# Shaping a Minibinder for a Desulfuromonas DUF493 Protein

The target was a DUF493 domain-containing protein from an unclassified Desulfuromonas, and the sequence used may represent one domain of it. Its binding site consisted mainly of beta strands, together with neighboring loops and a helical surface.

Target sequence: MMSKGDELLDFPCDYMFKAVGPAAIDEQFQQRVIAAVRRVVDVPVDGVKLRESSGKAYLAVTVLVRLVNRDQLERIYAELRGLEGLKFLL

Starting sequence of the 68-residue minibinder: MKKIKTTIITTDEIVDFIEDHPEYTLLNEVTFENGRPKSELKKKDGTYFKAYLLSDNTILIELEVDEQ

Predicted structure:
């Protein structure tokens, strides 16, 4: 498979997505991230890690999942890219 | 003349880095270089930072700075 530099990924693989957005007490951002990934692949409970910024303005949501093909990778990035409040995505 | 300042942070530190650099906005596309995901953010003046996920929970940050 040949594409923009992701030819080095070998599926199936464990893949880490990291999204940063607002740290709100209503947890809307973390719920949006988890739901976005779950539209494409299973997200186990222990596959989610949260870290609040020191100033408490932002939340990093890390989601570790198993991907079985490149289509899943692309679909997840597309879902995450559209999230309201997204400040950073890797 | 533009310069690139580089630093390496842990993946846990990225949220603090983003908080400390509120003037940058995400360009909304993750790309890959040498098998590593890359994210790019820009300020209003067009200067950027790039973040590359390295293995082992580390992130390489490249900050563009202007020099006259």
């Amino acid at each position: 498979m040949m594409s923009k530099g992701d030819e080095l990924l070998d599926f199936p693989c464990d893949y880490m997505f990291k999204a940063v957005g607002p740290a709100a007490i209503d947890e809307q951002f973390q719920q949006r991230v988890i739901a976005a990934v779950r539209r494409v692949v299973d997200v186990p409970v222990d596959g989610v890690k949260l870290r609040e910024s020191s100033g408490k303005a932002y939340l990093a949501v890390t989601v570790l999942v198993r991907l079985v093909n490149r289509d899943q990778l692309e679909r997840i990035y597309a879902e995450l890219r559209g999230l309201e409040g997204l400040k950073f995505l890797l | 003349m533009k310069k690139i300042k580089t630093t390496i942070i842990t993946t846990d530190e990225i949220v603090d880095f983003i908080e400390d650099h509120p003037e940058y906005t995400l360009l909304n596309e993750v790309t890959f270089e040498n098998g590593r995901p890359k994210s790019e953010l820009k300020k209003k003046d067009g200067t950027y930072f790039k973040a590359y996920l390295l293995s082992d929970n580390t992130i390489l940050i490249e900050l563009e700075v202007d020099e006259q």

All structures and outcomes described here were predicted by a model, and none was measured in an experiment.

In the starting complex, the binder's first helix lay against target K18, V20 and F88 and the stretch from K49 to A60. Binder strand 2 met the helical target residues L73 and Y77, while the later strands covered target M16, F88 and L90. Each round tested one change against the parent sequence, meaning the best design so far, and only improvements were carried forward.

## Round 1: R36Y

Binder R36, in strand 3, had no persistent contact with the target. Its replacement by tyrosine was predicted to be advantageous, and R36Y entered the parent sequence. Y36 formed no lasting contact either, so the interface offered no explanation. An effect on the binder's own fold was one possibility.

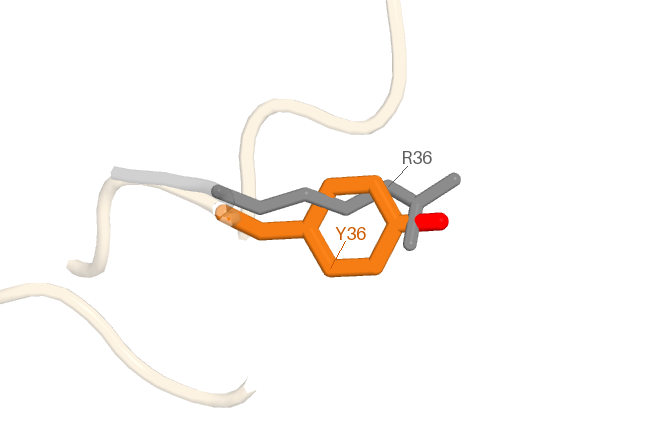
R36Y, with the old side chain gray and the new one orange; target residues, blue in close-ups, were too distant to draw here. The close-ups each come from a single predicted structure, whose polar contacts are dashed; the text follows the consensus of the predictions, so the two can differ.

## Round 2: L27Y

The binder loop residue L27, joined to target R81 by a backbone hydrogen bond, became tyrosine. The change was predicted to be tolerated, without enough benefit to be kept. Y27 only grazed R81, while binder L26 gained contact with target K87 and binder F32 with target M2. These gains may have offset the lost bond.

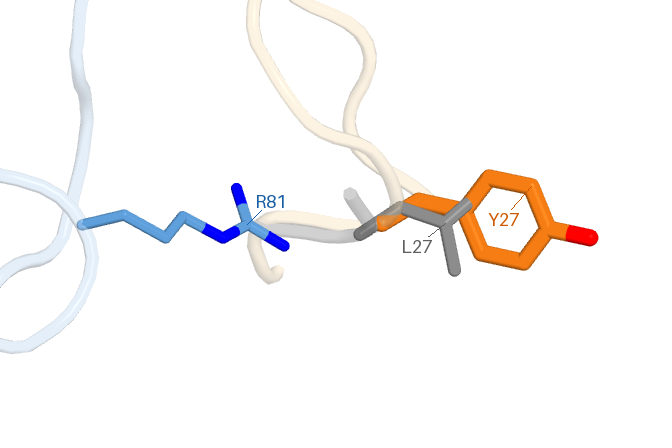
L27Y beside target R81.

## Round 3: I14R

In binder helix 1, I14 rested against target K18 and F88. Arginine here was predicted to weaken binding. R14 kept both neighbors, reached target V20, and hydrogen-bonded to T62 and the backbone of A19 and V61. However, binder S39 lost target F88, and binder L53 lost target M16. The cost of confining a charge in partly nonpolar surroundings probably outweighed the new bonds.

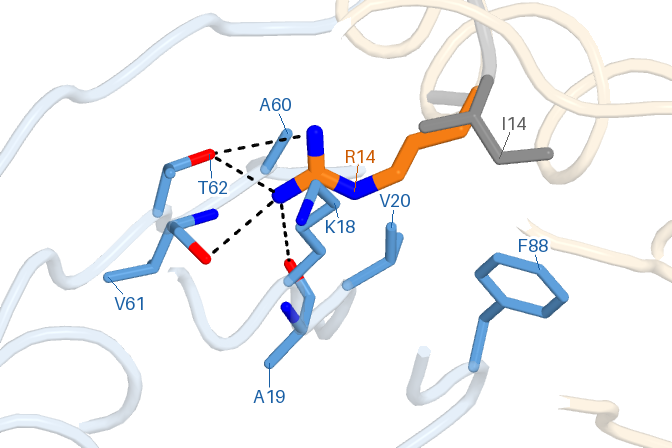
I14R among target K18, A19, V20, V61, T62 and F88.

## Round 4: A51N

Asparagine replaced binder A51, a strand 4 residue that touched target F88. This was expected to hurt severely. N51 still met F88, but binder I14, S39 and L53 lost their respective contacts with target K18, F88 and M16, and L53 now touched K18. A larger, polar amide probably fitted poorly beside the aromatic ring and disturbed the surrounding packing.

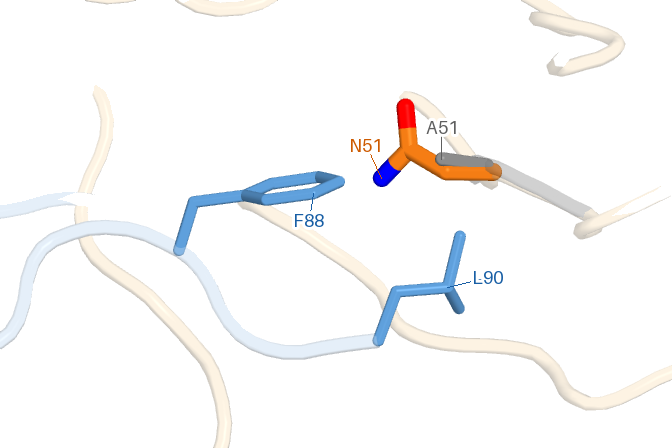
A51N near target F88 and L90.

## Round 5: D12T

Binder D12, in helix 1, lay against target R51 and formed both a salt bridge and a backbone hydrogen bond with it. Threonine made little predicted difference and was not adopted. T12 gave up the salt bridge but preserved the other interactions, which suggested that the charge pair contributed little. Water often competes effectively with such pairs.

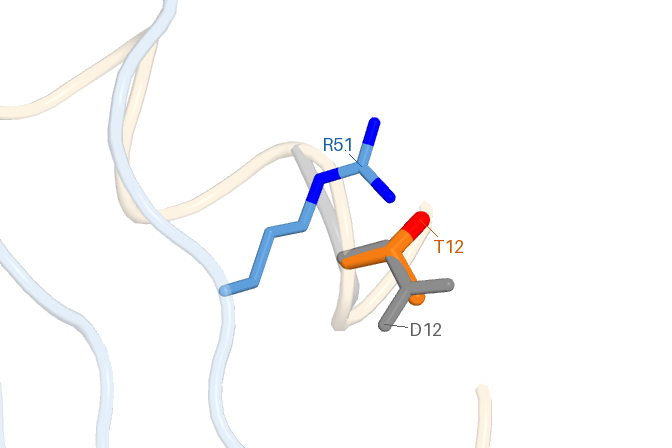
D12T beside target R51.

## Round 6: L53F

L53, in binder strand 4, contacted target M16 and L90 before it was changed to phenylalanine. The prediction was for weaker binding. F53 retained L90 but exchanged M16 for target K18, which in turn lost contact with binder I14. The broad, rigid ring seemed unable to occupy the space as leucine had.

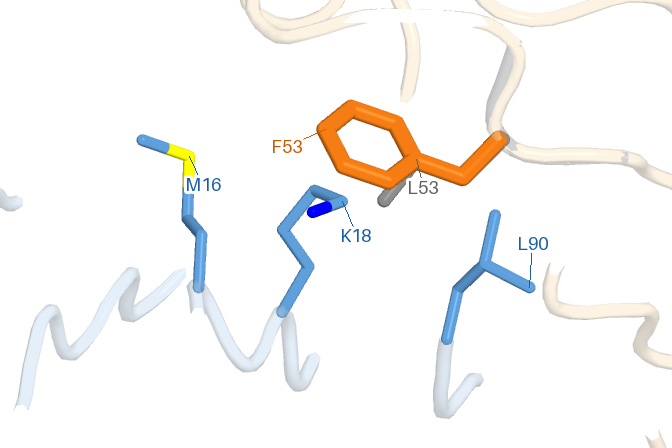
L53F with target M16, K18 and L90.

## Round 7: A51G

Changing binder A51 to glycine removed the methyl group that faced target F88. The change was predicted to be damaging. G51 left F88 and merely brushed target L90, although binder F49 now reached F88 and binder D16 formed a salt bridge with target R51. Taken with round 4, this implied a space suited to a small nonpolar group. Glycine may also have loosened the strand.

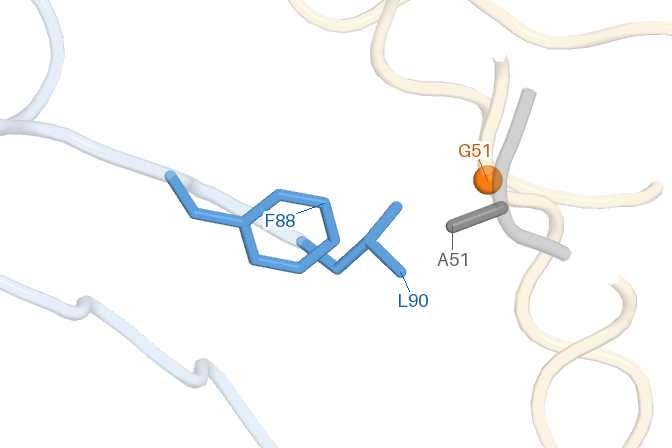
A51G near target F88 and L90.

## Round 8: L26A

Binder loop residue L26 touched target R81, L86 and F88 and shared a backbone hydrogen bond with R81. Shortening it to alanine was predicted to be tolerated, and the parent sequence stayed as it was. A26 made only glancing contact with target K87 and F88. Despite its many neighbors, the leucine apparently added little net benefit.

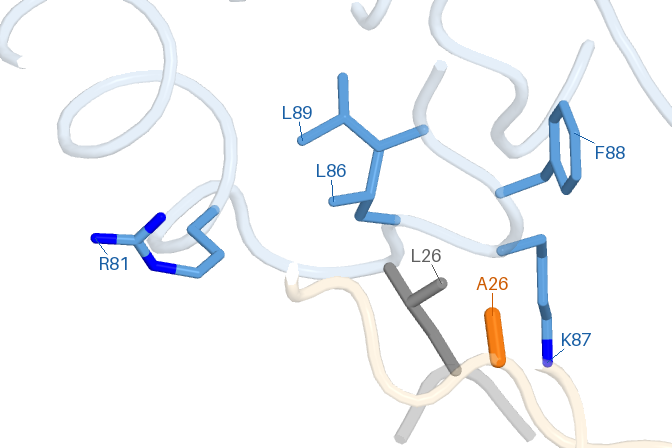
L26A with target R81, L86, K87 and F88.

## Round 9: G35L

Leucine was placed at binder G35, a loop residue in faint contact with target G5. Predicted binding weakened greatly. The binder shifted on the target, leaving L35 just within reach of target E74. Binder T11 and I18 found new partners, but I14, L26 and V30 lost target K18, L86 and Y77, respectively. The loop may have depended on glycine's small size or unusual backbone freedom.

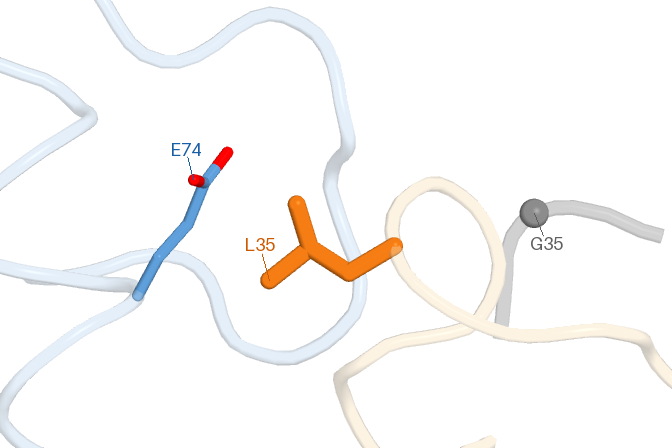
G35L near target E74, with the old binder overlaid on the new pose.

## Round 10: T11Y

T11, in binder helix 1, leaned on target K18. Exchanging it for tyrosine was expected to hurt. Y11 still touched K18, but binder I14 lost that residue and binder L53 moved to it from target M16. The large ring probably crowded this region, and new contacts by binder D16 and L26 did not appear to compensate.

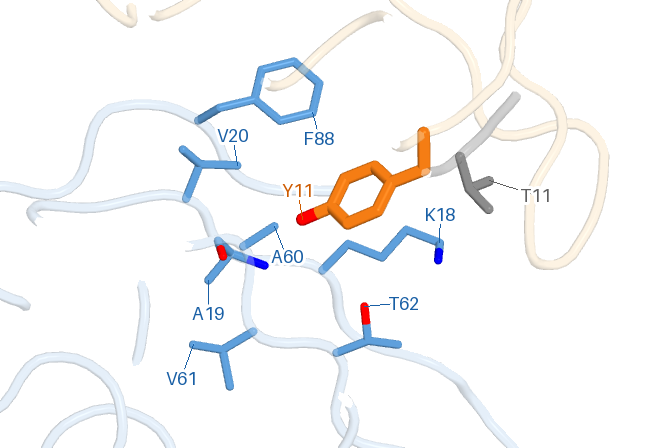
T11Y among target K18, V20, A60, T62 and F88.

## Round 11: G35D

Binder G35, which skimmed target G5, was next changed to aspartate. This was predicted to be damaging. D35 touched target L8 and brought its negative charge close to target E7. Repulsion may have contributed, but uncharged leucine had also fared badly, so the loss of glycine was the likelier common cause.

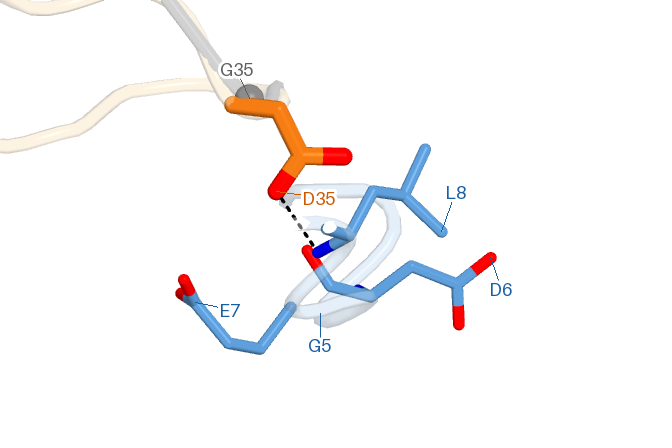
G35D beside target G5, D6, E7 and L8.

## Round 12: L53I

Binder L53, the neighbor of target M16 and L90, was replaced by its isomer isoleucine. The change was predicted to be highly damaging. I53 held only L90, and binder I59 lost its own contact with that residue. Isoleucine branches closer to the backbone than leucine does. Since it and phenylalanine both lost M16, shape appeared to matter here beyond hydrophobicity alone.

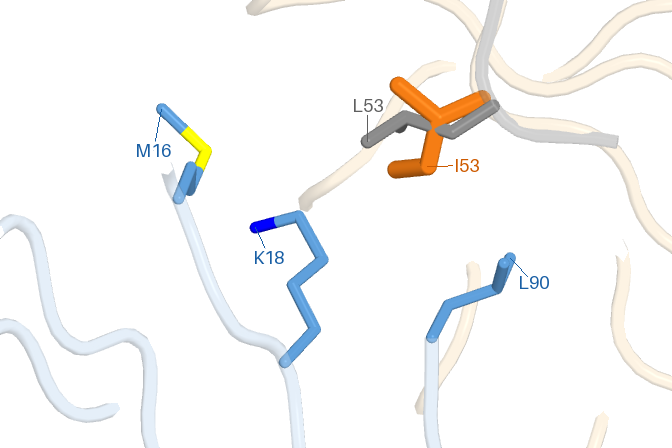
L53I with target M16, K18 and L90.

## Round 13: V15M

V15, in binder helix 1, nestled among target R51, S53, Y58, L59 and A60. Methionine in its place was predicted to weaken binding. M15 reached target V20 and E52 but left Y58. Binder D12 also lost its backbone bond to R51, and the contacts around target K18 rearranged. The longer side chain probably kept the helix from seating as before.

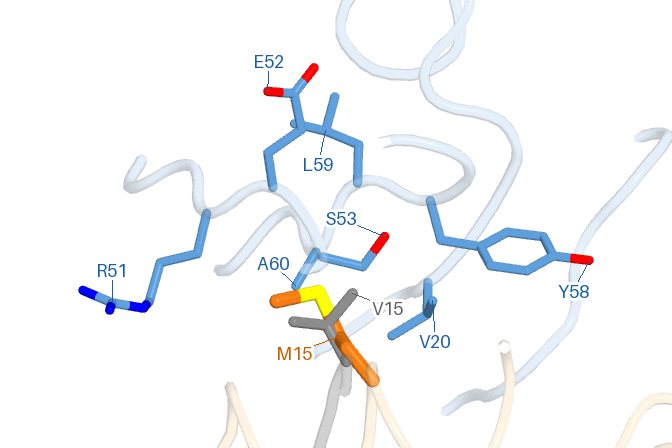
V15M among target V20, R51, E52, S53, Y58, L59 and A60.

## Round 14: P22S

Serine replaced binder P22, a loop residue with no consistent target partner. The change was predicted to strengthen binding and joined R36Y in the parent sequence. S22 lay against target Y58 and formed a backbone hydrogen bond with target K87. Proline restricts the backbone, so its removal plausibly let the loop settle against the target.

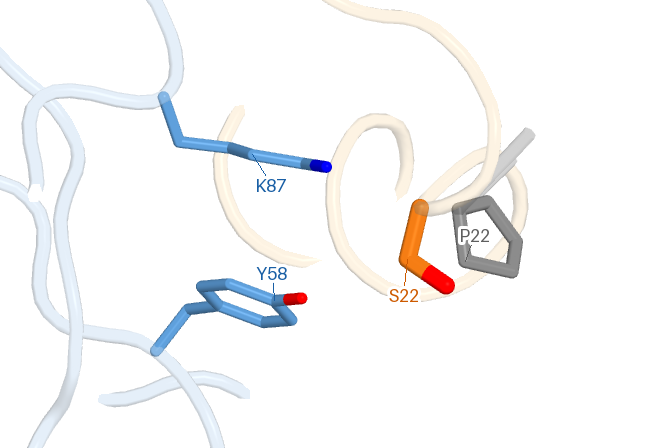
P22S with target Y58 and K87.

## Round 15: G35E

In the new parent sequence, binder G35 lightly touched target L8. Glutamate at this position was expected to hurt. E35 made fuller contact with L8, so the contacts alone did not account for the outcome. As with leucine and aspartate, adding a side chain may have strained a loop conformation suited to glycine.

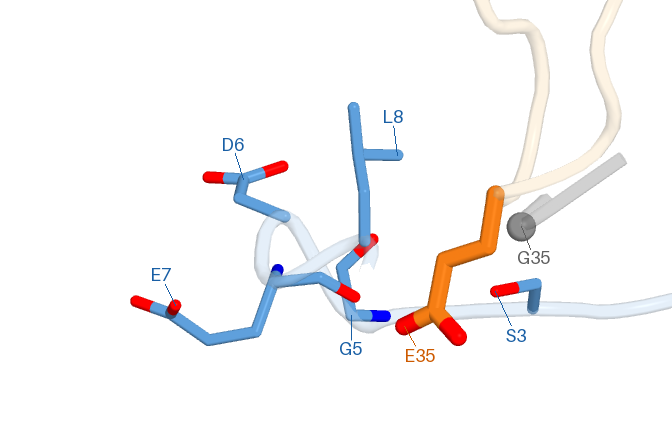
G35E near target S3, G5, D6, E7 and L8.

## Round 16: V30W

Binder V30, in strand 2, sat against target Y77 and L89 and was changed to tryptophan. Binding was predicted to weaken sharply. W30 kept Y77 but lost L89, while target L90 exchanged binder S39 for binder L53. The indole ring was probably too large for the space between the target's helix and strand.

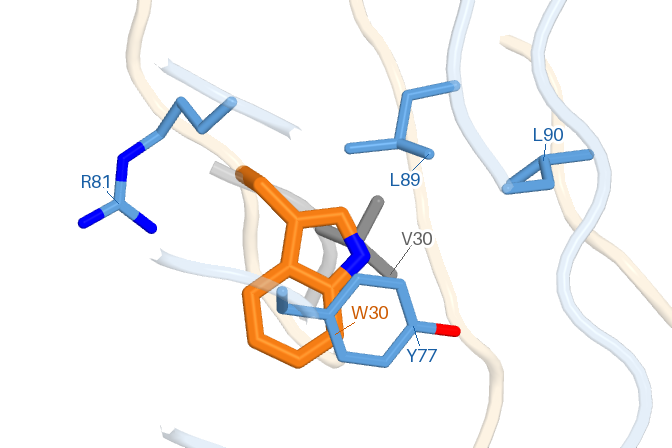
V30W with target Y77, R81, L89 and L90.

## Round 17: E19L

E19, in binder helix 1, touched target Y58 and hydrogen-bonded to target S53 and the backbone of G55, K56 and A57. A change to leucine was predicted to be damaging. L19 stayed against S53 and Y58 but made none of those bonds, and binder D12 and S22 lost their backbone bonds to the target as well. The carboxylate had probably anchored the helix to this loop.

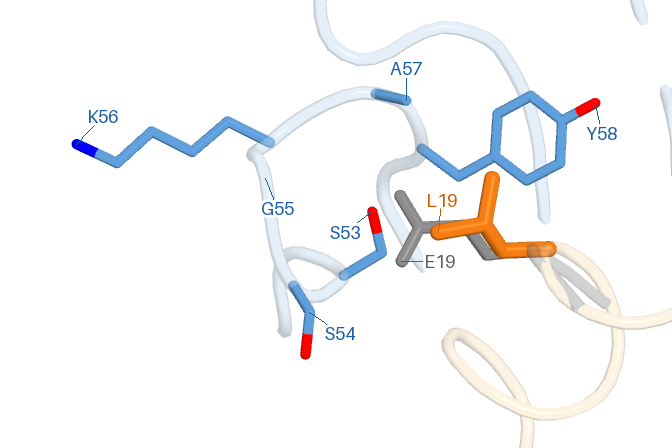
E19L beside the target segment from S53 to Y58.

## Round 18: N28G

Binder loop residue N28, linked to target R81 by a backbone hydrogen bond, became glycine. This was expected to help, and the change was kept. G28 preserved the same bond, leaving the gain unexplained by contacts. Glycine may have allowed the loop to hold that geometry with less strain.

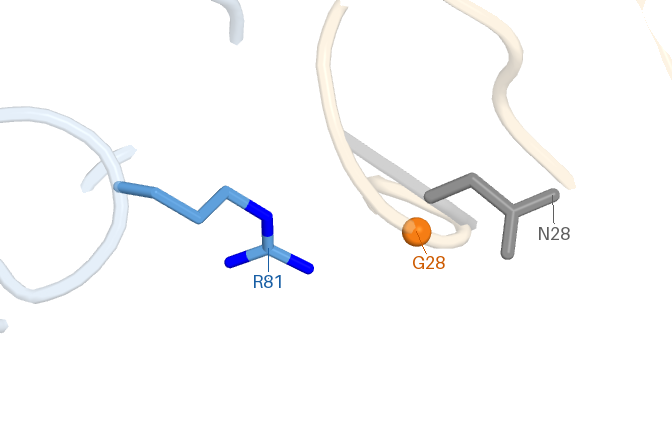
N28G beside target R81.

## The resulting design and its interface

The best design was P22S/N28G/R36Y. It was predicted to be far better than the starting design, and its interface was modelled with confidence.

Final sequence: MKKIKTTIITTDEIVDFIEDHSEYTLLGEVTFENGYPKSELKKKDGTYFKAYLLSDNTILIELEVDEQ

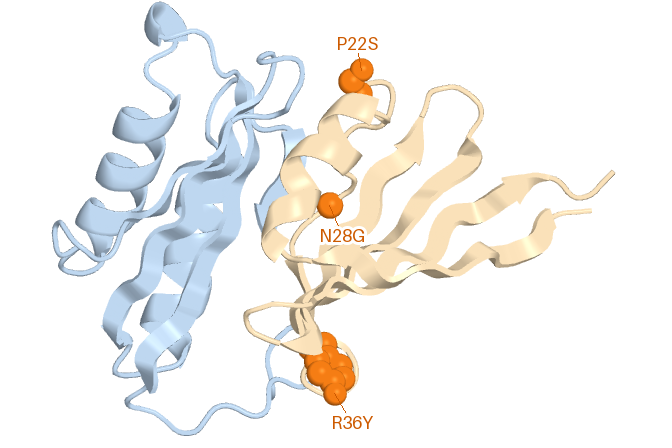
The final complex, with the target pale blue, the binder pale orange and the changes P22S/N28G/R36Y as orange spheres.

The predictions favored a closely fitted nonpolar surface over the target's strands. Binder I14, I18, L41 and A51 surrounded target F88, while binder L53 met target M16 and binder I59 met target L90. Among the residues tested, alanine was preferred at binder position 51, leucine at 53, and compact valines at 15 and 30. Extra bulk at 11, 15 or 30 was disfavored, as were arginine at 14, asparagine or glycine at 51, and a differently shaped hydrophobic side chain at 53.

Around this core, the predictions favored glutamate at binder position 19, where it could hydrogen-bond to the target loop from S53 to A57, whereas positions 12, 26 and 27 accepted the changes tried. Tyrosine was preferred at 36, although it had no lasting target contact. In the binder's loops, the favored choices were small: serine at 22 and glycine at 28, with backbone bonds to target K87 and R81, and glycine at 35, where both nonpolar and acidic replacements were best avoided.